User: The site on this target, PTS sugar transporter subunit IIA from a Myxococcota bacterium, mixes greasy methionines, leucines and isoleucines with charged and polar groups. How can a nanobody cover the former while satisfying the latter?

The target sequence: MNLRKVLKKSNICVNLSGKDKPAVLGELLDVIMAGGAVKDRDAAYRALIEREEKMSTGMELGIAIPHARTDAVSDLQVAIGVHPTGIDFNSLDGAPCRIFIMTLAPTGRAGPHIQFIAAMSGIFSDPQKRESILNAKSAGEALSVLL

The starting nanobody: QVQLVESGGGLVQAGGSLRLSCAVSGRTSGIYTMGWFRQAPGKEREFVAGIRVRVGYTYVADSAKGRFTISRDNAKNSVYLQMDSLKPEDTALYYCAASNILAFSELPEAEFYSYWGQGTQVTVSS

This is the structural model for those sequences.
């Protein structure tokens, strides 16, 4: 996957402020909404909530990967978020999440979504990359960690 | 660079039990998930059970829930599938799989698994 074609400064928010899961999902969705490629915000948000209710997307290492399949998009849409203090995301290890990787993908098109998540997993397997993203002061600084 | 070798398959009567083993070798750092899939002749490969190896979180497909248990022994770099109350419809080639993807479609998406074993046959007679 060519990350330079998918990730831009406009896909990144380094100062998420939501205090719970629904608020952070809404914030991340609004980052995606600024790109203008989401046909129906309410449908996209509902898909994210419904997916989260089936099984939490809070993982390990302070990372959450909220995602949904929805016809509200026609191609892969992504957002990267950093929460300065972390929030409870019902993670697998019980720790708060501070790094958020959101994807929206059309129904029936798994390839680009899987490729993007694999690329992010490779980057964030490095503890220095995790520390750098947590200390980024701008979307541009965060983007240079990812590229 | 990661190799997976299954063992423990065989022939068993309905209602019986088997324990499958998967030995993992090579560069095992960065493996987050191990899983078991199965494929019956003429059918698509389907997810059976998975485990997040560092935290121990497990998940089991609905068809195996209550009957199959996945576990790990990190000291031996091994994952196990305990299969109880076996049915003829459990007959399949069982594959061990591993993922270096931190996410979570822990559910049955074979594309999240980068490494696969050769499979071990389980045959359940009626």
């Amino acid at each position: 996957m060519n990350l330079r074609k998918v990730l831009k400064k406009s896909n990144i928010c380094v100062n998420l402020s939501g205090k719970d899961k629904p608020a952070v999902l809404g914030e991340l969705l609004d980052v995606i909404m600024a790109g203008g490629a989401v046909k129906d915000r309410d449908a996209a948000y509902r898909a994210l909530i419904e997916r989260e209710e089936k099984m939490s997307t809070g993982m390990e290492l302070g990372i959450a990967i909220p995602h949904a399949r929805t016809d509200a998009v026609s191609d892969l849409q992504v957002a990267i978020g950093v929460h300065p203090t972390g929030i409870d995301f019902n993670s697998l290890d019980g720790a708060p999440c501070r790094i958020f990787i959101m994807t929206l993908a059309p129904t029936g098109r798994a390839g680009p979504h899987i490729q993007f998540i694999a690329a992010m997993s490779g980057i964030f397997s490095d503890p220095q990359k995790r520390e750098s993203i947590l200390n980024a002061k701008s979307a541009g600084e965060a983007l240079s960690v990812l590229l | 660079q990661v190799q997976l070798v299954e063992s423990g398959g065989g022939l068993v009567q309905a209602g019986g039990s088997l324990r499958l083993s998967c030995a993992v070798s090579g560069r095992t750092s960065g493996i987050y998930t191990m899983g078991w899939f199965r494929q019956a002749p003429g059918k698509e490969r389907e997810f059976v059970a998975g485990i997040r190896v560092r935290v121990g979180y497990t998940y089991v497909a609905d068809s195996a829930k209550g009957r199959f248990t996945i576990s790990r022994d990190n000291a031996k770099n091994s994952v196990y599938l305990q299969m109880d109350s076996l049915k003829p419809e459990d007959t399949a080639l069982y594959y061990c799989a591993a993922s270096n993807i931190l996410a979570f479609s822990e559910l049955p998406e074979a594309e999240f698994y980068s490494y696969w074993g050769q499979g071990t046959q389980v045959t359940v007679s009626s």

Reply: It needs nonpolar side chains that fit the surface, plus partners for any polar groups it buries. All structures here, and whether each mutation strengthens or weakens binding, come from computation without experimental confirmation. Numbering is sequential along each chain, not an antibody scheme. Mutations are always in the binder, and each mutant is compared with the reference, the best design so far.

User: Val55 in CDR2 rests against target Leu92. What does Val55Leu do?

Reply: It is expected to make little difference, so the reference stays. Leucine also reaches target Glu60 and Asp93, and binder Glu106 gains a salt bridge to target Arg51, without a net benefit.

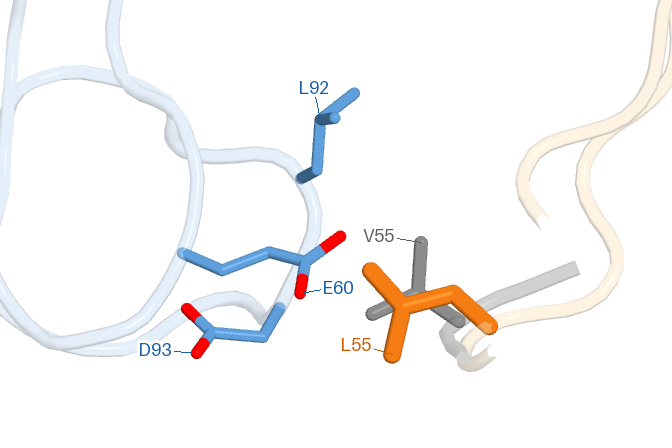
Val55Leu near target Glu60, Leu92 and Asp93, with the old side chain gray, the new one orange and target residues blue. Each close-up shows one of several predicted models, with close polar atoms joined by dashes; the text follows the consensus of the predictions, so the two can differ.

User: Phe112 in CDR3 lies against target Ile114. What about Phe112Tyr?

Reply: This is expected to help, and it becomes the reference. The ring keeps its Ile114 contact. Later models show Tyr112 hydrogen bonding to target Arg69 and His113, so the added hydroxyl may suit this polar edge.

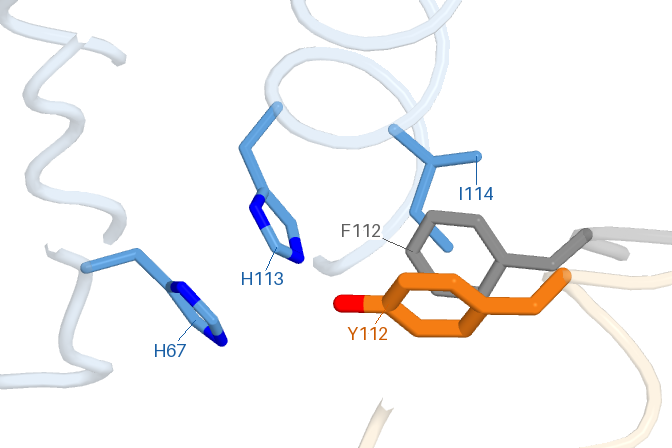
Phe112Tyr with target His67, His113 and Ile114.

User: Next is Val55Leu/Tyr59Ile/Ala103Pro. Val55 now meets target Glu60 and Asp93, binder Tyr59 in CDR2 has no consistent contact, and Ala103 in CDR3 grazes target Met59, Ile65 and Ile117.

Reply: The combination is expected to hurt badly, and no reliable complex emerges. Val55Leu alone was neutral, so suspicion falls on the other two; proline might distort CDR3.

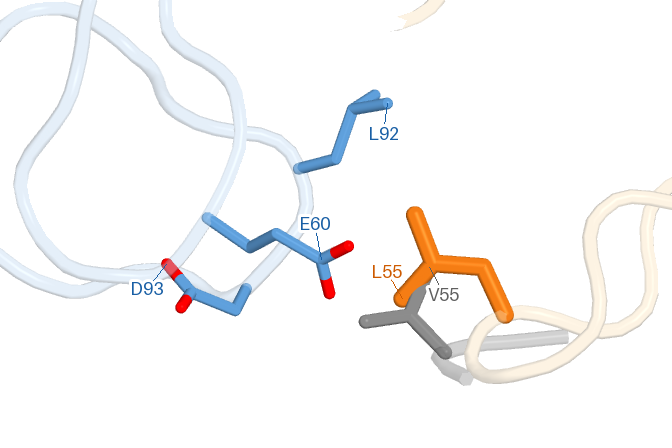
Val55Leu beside target Glu60, Leu92 and Asp93.

User: And Tyr32Phe/Tyr57Ser/Asn100Gln? Tyr32 in CDR1 brushes target Glu60, Leu61, Ser121 and Ser125. Tyr57 in CDR2 covers target Met55 and Leu92, while Asn100 in CDR3 skims Ser121.

Reply: These are expected to hurt severely, leaving the binding geometry uncertain. Losing the Tyr57 ring could uncover a hydrophobic patch, though no mutation is tested separately.

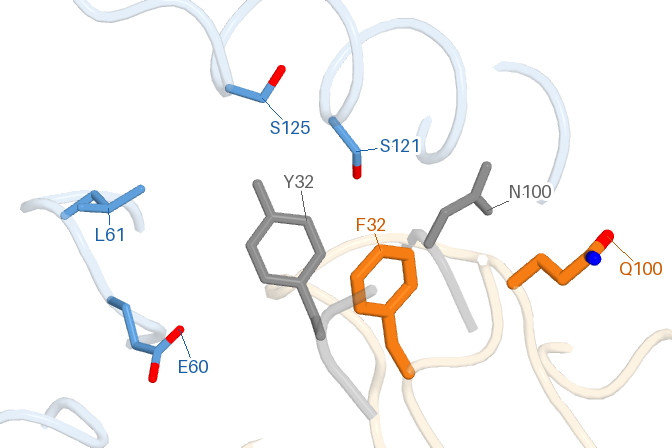
Tyr32Phe and Asn100Gln near target Glu60, Leu61, Ser121 and Ser125.

User: Arg52 in CDR2 forms a salt bridge with target Glu60 and leans on Leu92, while Ala103 makes only glancing contacts. How does Arg52Ser/Ala103Leu fare?

Reply: The pair is expected to help and is carried forward. Ser52 gives up the bridge and hardly reaches Leu92, but Leu103 settles against target Met59, Ile65 and His67. Binder Ser105 and Glu106 also pick up target Met55 and His67, respectively. Leucine plausibly fills space that alanine left empty, although the credit cannot be divided.

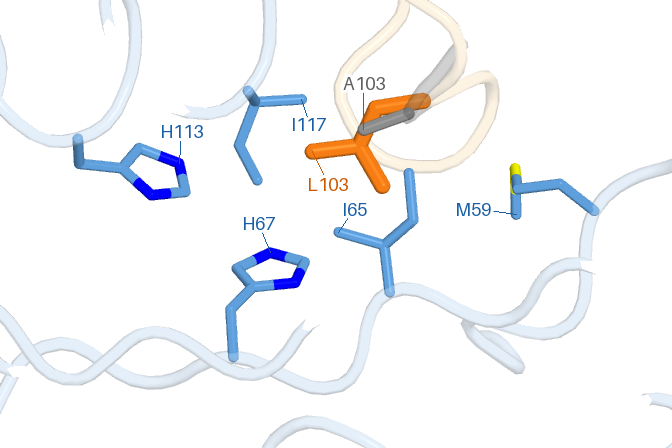
Ala103Leu among target Met59, Ile65, His67 and Ile117.

User: Tyr32Ile/Ser52Ile/Leu103Val changes both those positions again, along with Tyr32, which now hydrogen bonds to the backbone of target Ser121.

Reply: That is expected to hurt greatly, with no trustworthy placement on the target. Isoleucine cannot make the tyrosine's hydrogen bond, and valine may be too short to replace Leu103.

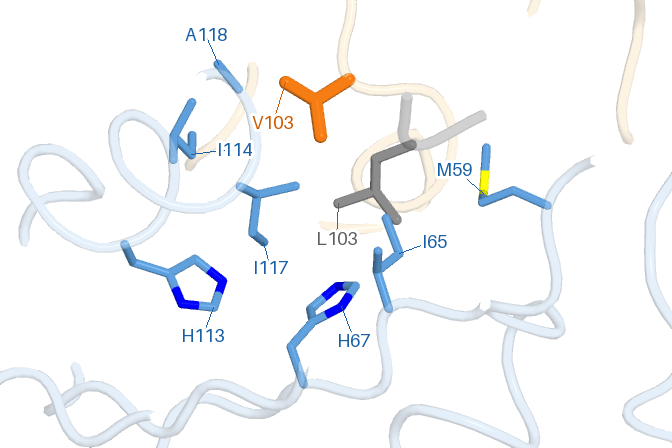
Leu103Val facing target Met59, Ile65, His67 and Ile117.

User: What of Tyr32Trp/Arg54Tyr/Ser105Gly? Besides Tyr32's bond, Arg54 in CDR2 pairs with target Glu60 and touches Leu61, and Ser105 in CDR3 bonds to target Arg51 and contacts Met55.

Reply: This mutant is expected to hurt. Trp32 keeps the Ser121 bond and spreads over target Leu61, Phe124 and Ser125. However, Tyr54 retains only Leu61, Gly105 loses Arg51, and several other CDR3 contacts disappear. The larger ring apparently cannot offset those losses.

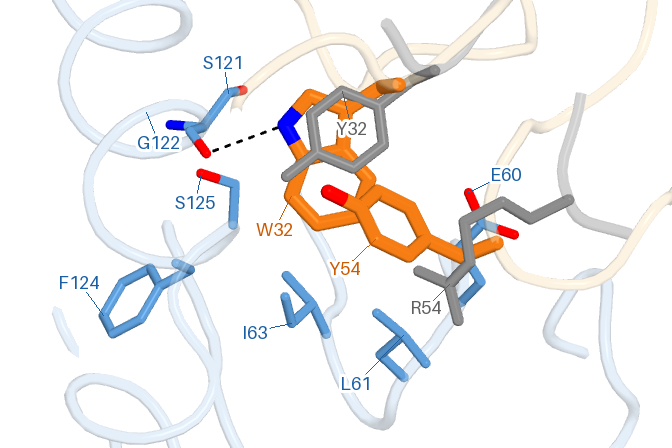
Tyr32Trp and Arg54Tyr with target Glu60, Leu61, Ser121 and Phe124.

User: Tyr32Met/Glu111Pro replaces the same tyrosine and a CDR3 glutamate that sits against target Ile114. What happens?

Reply: It is expected to hurt a great deal. Pro111 still touches Ile114, but Met32 finds no stable partner, and binder Leu102 trades target Glu60 for Ser121. The lost CDR1 contact or a stiffened CDR3 could be responsible.

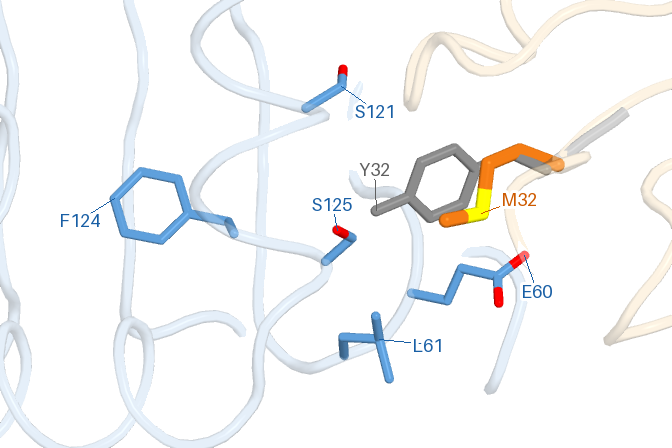
Tyr32Met near target Glu60, Leu61, Ser121 and Ser125.

User: Consider Tyr32Arg/Phe104Trp/Glu111Asp. Tyr32 holds target Ser121, Phe104 in CDR3 lies on target Met55 and Leu92, and Glu111 meets Ile114.

Reply: Together they are expected to hurt heavily. Trp104 adds target Met59, but Arg32 loses the Ser121 bond, Asp111 scarcely reaches Ile114, and binder Leu102 leaves target Ile63 and Ile65. The neighboring tryptophan may displace that leucine.

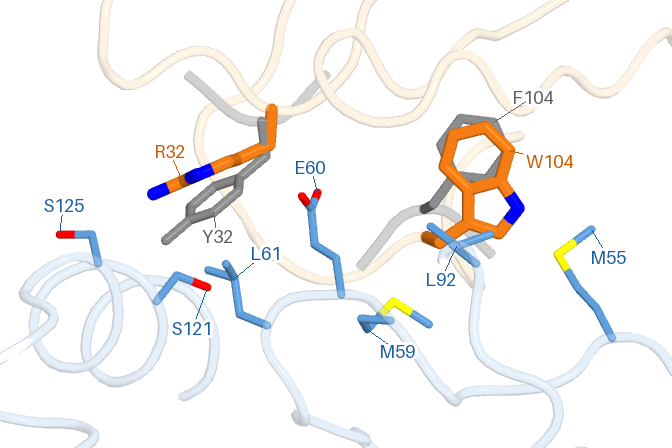
Tyr32Arg and Phe104Trp with target Met55, Met59, Glu60 and Leu92.

User: Ile101Leu/Leu102Ile/Glu109Arg falls entirely in CDR3. Ile101 contacts target Ile117 and Ala118. Leu102 contacts target Met59, Glu60, Ile63 and Ile65, with a backbone hydrogen bond to Ser121. Glu109 currently has no regular partner.

Reply: This one is expected to help, making a new reference. Leu101 keeps both contacts, Ile102 exchanges Met59 for packing against Ser121 while keeping the bond, and binder Leu103 gains target Ile117. Binder Tyr32 now rests on target Glu60. Altered branching may improve the fit. Arg109 sits near target Arg69, a like-charge pairing that does not explain the gain.

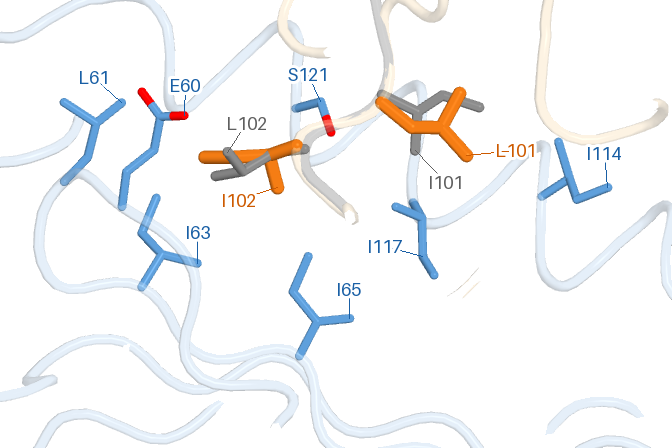
Leu102Ile and Ile101Leu near target Ile63, Ile65, Ile117 and Ser121.

User: How about Ser52Thr/Glu111Asp/Tyr112Ala? Ser52 grazes target Leu92, Glu111 and Tyr112 both touch target Ile114, and Tyr112 bonds to Arg69 and His113.

Reply: The set is expected to hurt sharply and yields no dependable pose. Alanine removes both ring and hydroxyl, a likely cost, though the other mutations may contribute.

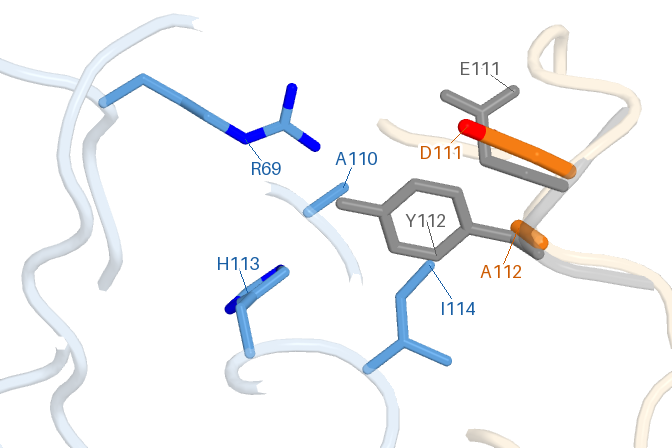
Tyr112Ala and Glu111Asp laid onto the earlier design's pose, near target Arg69, His113 and Ile114.

User: Leu101 sits on target Ile117 and Ala118. What does Leu101Lys do by itself?

Reply: Lysine is expected to hurt dramatically, and the complex cannot be modelled with confidence. Both leucine and isoleucine fit here, so burying a charge against this nonpolar helix surface is the probable problem.

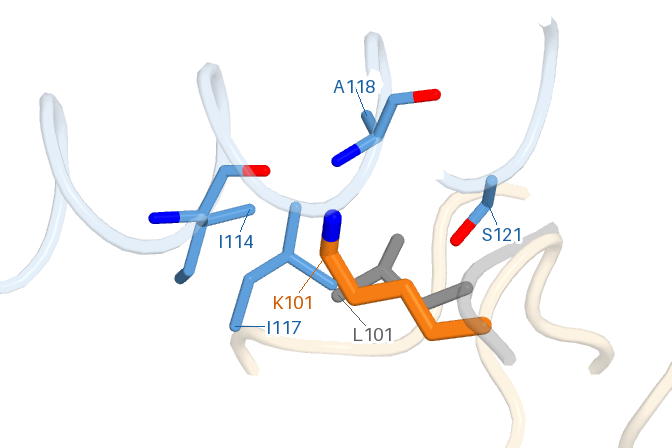
Leu101Lys laid onto the earlier design's pose, beside target Ile114, Ile117 and Ala118.

User: Tyr32His/Leu101Ile/Ile102Leu restores the original residues over target Ile117 and Ile63, and replaces the tyrosine resting on Glu60. The result?

Reply: It is expected to hurt markedly. His32 bonds to target Ser125 but leaves Glu60, Ile101 keeps the same partners, and Leu102 regains target Met59 while losing Ile65 and its packing on Ser121. These modest shifts do not fully explain so large a drop.

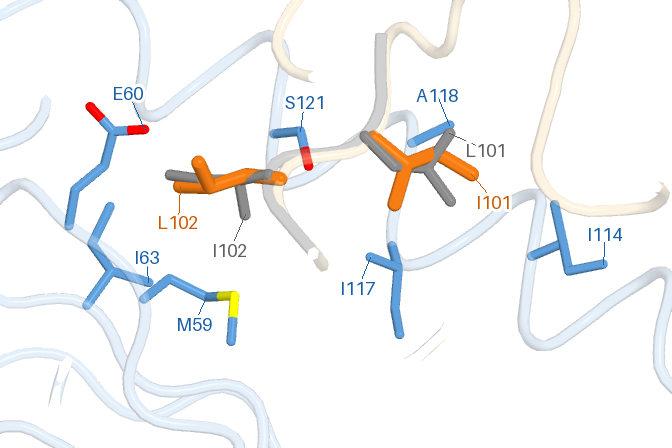
Ile102Leu and Leu101Ile with target Met59, Ile63, Ile117 and Ser121.

User: In Tyr32Phe/Tyr57His/Ser105Tyr, the outgoing residues touch target Glu60, Leu92 and Met55, respectively, and Ser105 also bonds twice to Arg51.

Reply: Those mutations are expected to hurt. Phe32 adds target Ser125, His57 bonds to the Leu92 backbone, and Tyr105 spreads across target Met55, Ser56, Met59 and Leu92. Yet the Arg51 bonds vanish and binder Phe104 loses Met55. As with glycine at 105, losing Arg51 may matter.

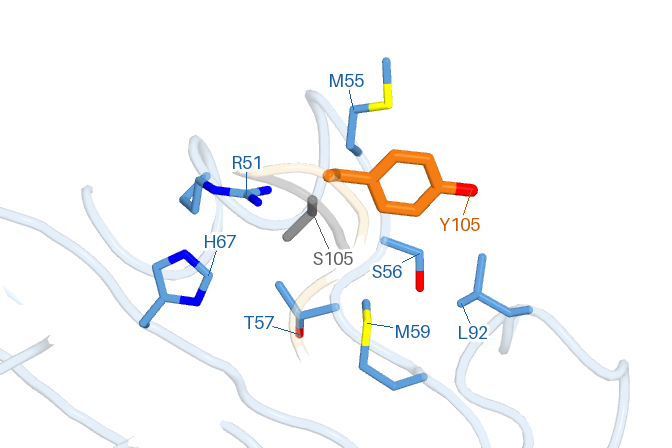
Ser105Tyr among target Arg51, Met55, Ser56, Met59 and Leu92.

User: What about Asn100Gly/Leu107Val/Pro108Ser in CDR3? Asn100 just brushes target Ser121, and the other two make no lasting contact.

Reply: They are expected to help, and the mutant becomes the reference. The new residues hardly touch the target. Elsewhere, binder Tyr32 gains target Leu61 and a hydrogen bond to Ser125, and binder Tyr59 reaches target Met55, although binder Phe104 loses target Met59. The effect is probably indirect, through loop shape or flexibility.

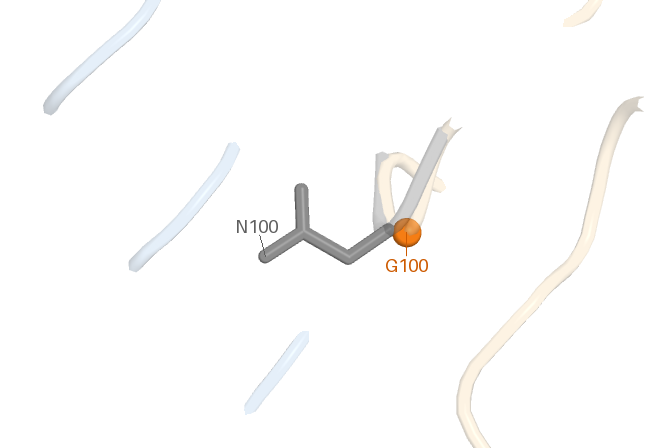
Asn100Gly, with no target residue close enough to be drawn.

User: Which design is best overall?

Reply: That last mutant, which is predicted to bind far better than the start, with a confidently modelled interface. It carries Arg52Ser/Asn100Gly/Ile101Leu/Leu102Ile/Ala103Leu/Leu107Val/Pro108Ser/Glu109Arg/Phe112Tyr.

Its sequence: QVQLVESGGGLVQAGGSLRLSCAVSGRTSGIYTMGWFRQAPGKEREFVAGISVRVGYTYVADSAKGRFTISRDNAKNSVYLQMDSLKPEDTALYYCAASGLILFSEVSRAEYYSYWGQGTQVTVSS

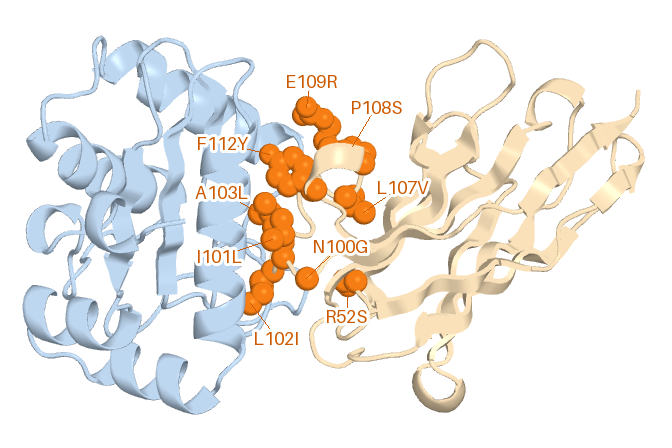
The final complex, with the target pale blue, the binder pale orange and side chains that differ from the start as orange spheres.

User: So what does this target want from a binder?

Reply: The predictions favor a hydrophobic CDR3 core: Leu101 on target Ile117 and Ala118, Ile102 at Ser121, Leu103 against Ile65, His67 and Ile117, and Phe104 on Met55 and Leu92. Binder Val55 and Tyr57 also cover that leucine.

Around the core, they favor polar partners: Ser105 and Glu106 for target Arg51, Glu111 for Arg69, and Tyr112 for Arg69 and His113. Binder Tyr32 combines packing with a hydrogen bond, and every mutant replacing it fares worse, although always alongside other mutations.

The clearest thing to avoid is a positive charge at binder position 101. More tentatively, the predictions discourage shortening Leu103, Glu111 or Tyr112, and trading hydrogen bonds for bulk at position 105.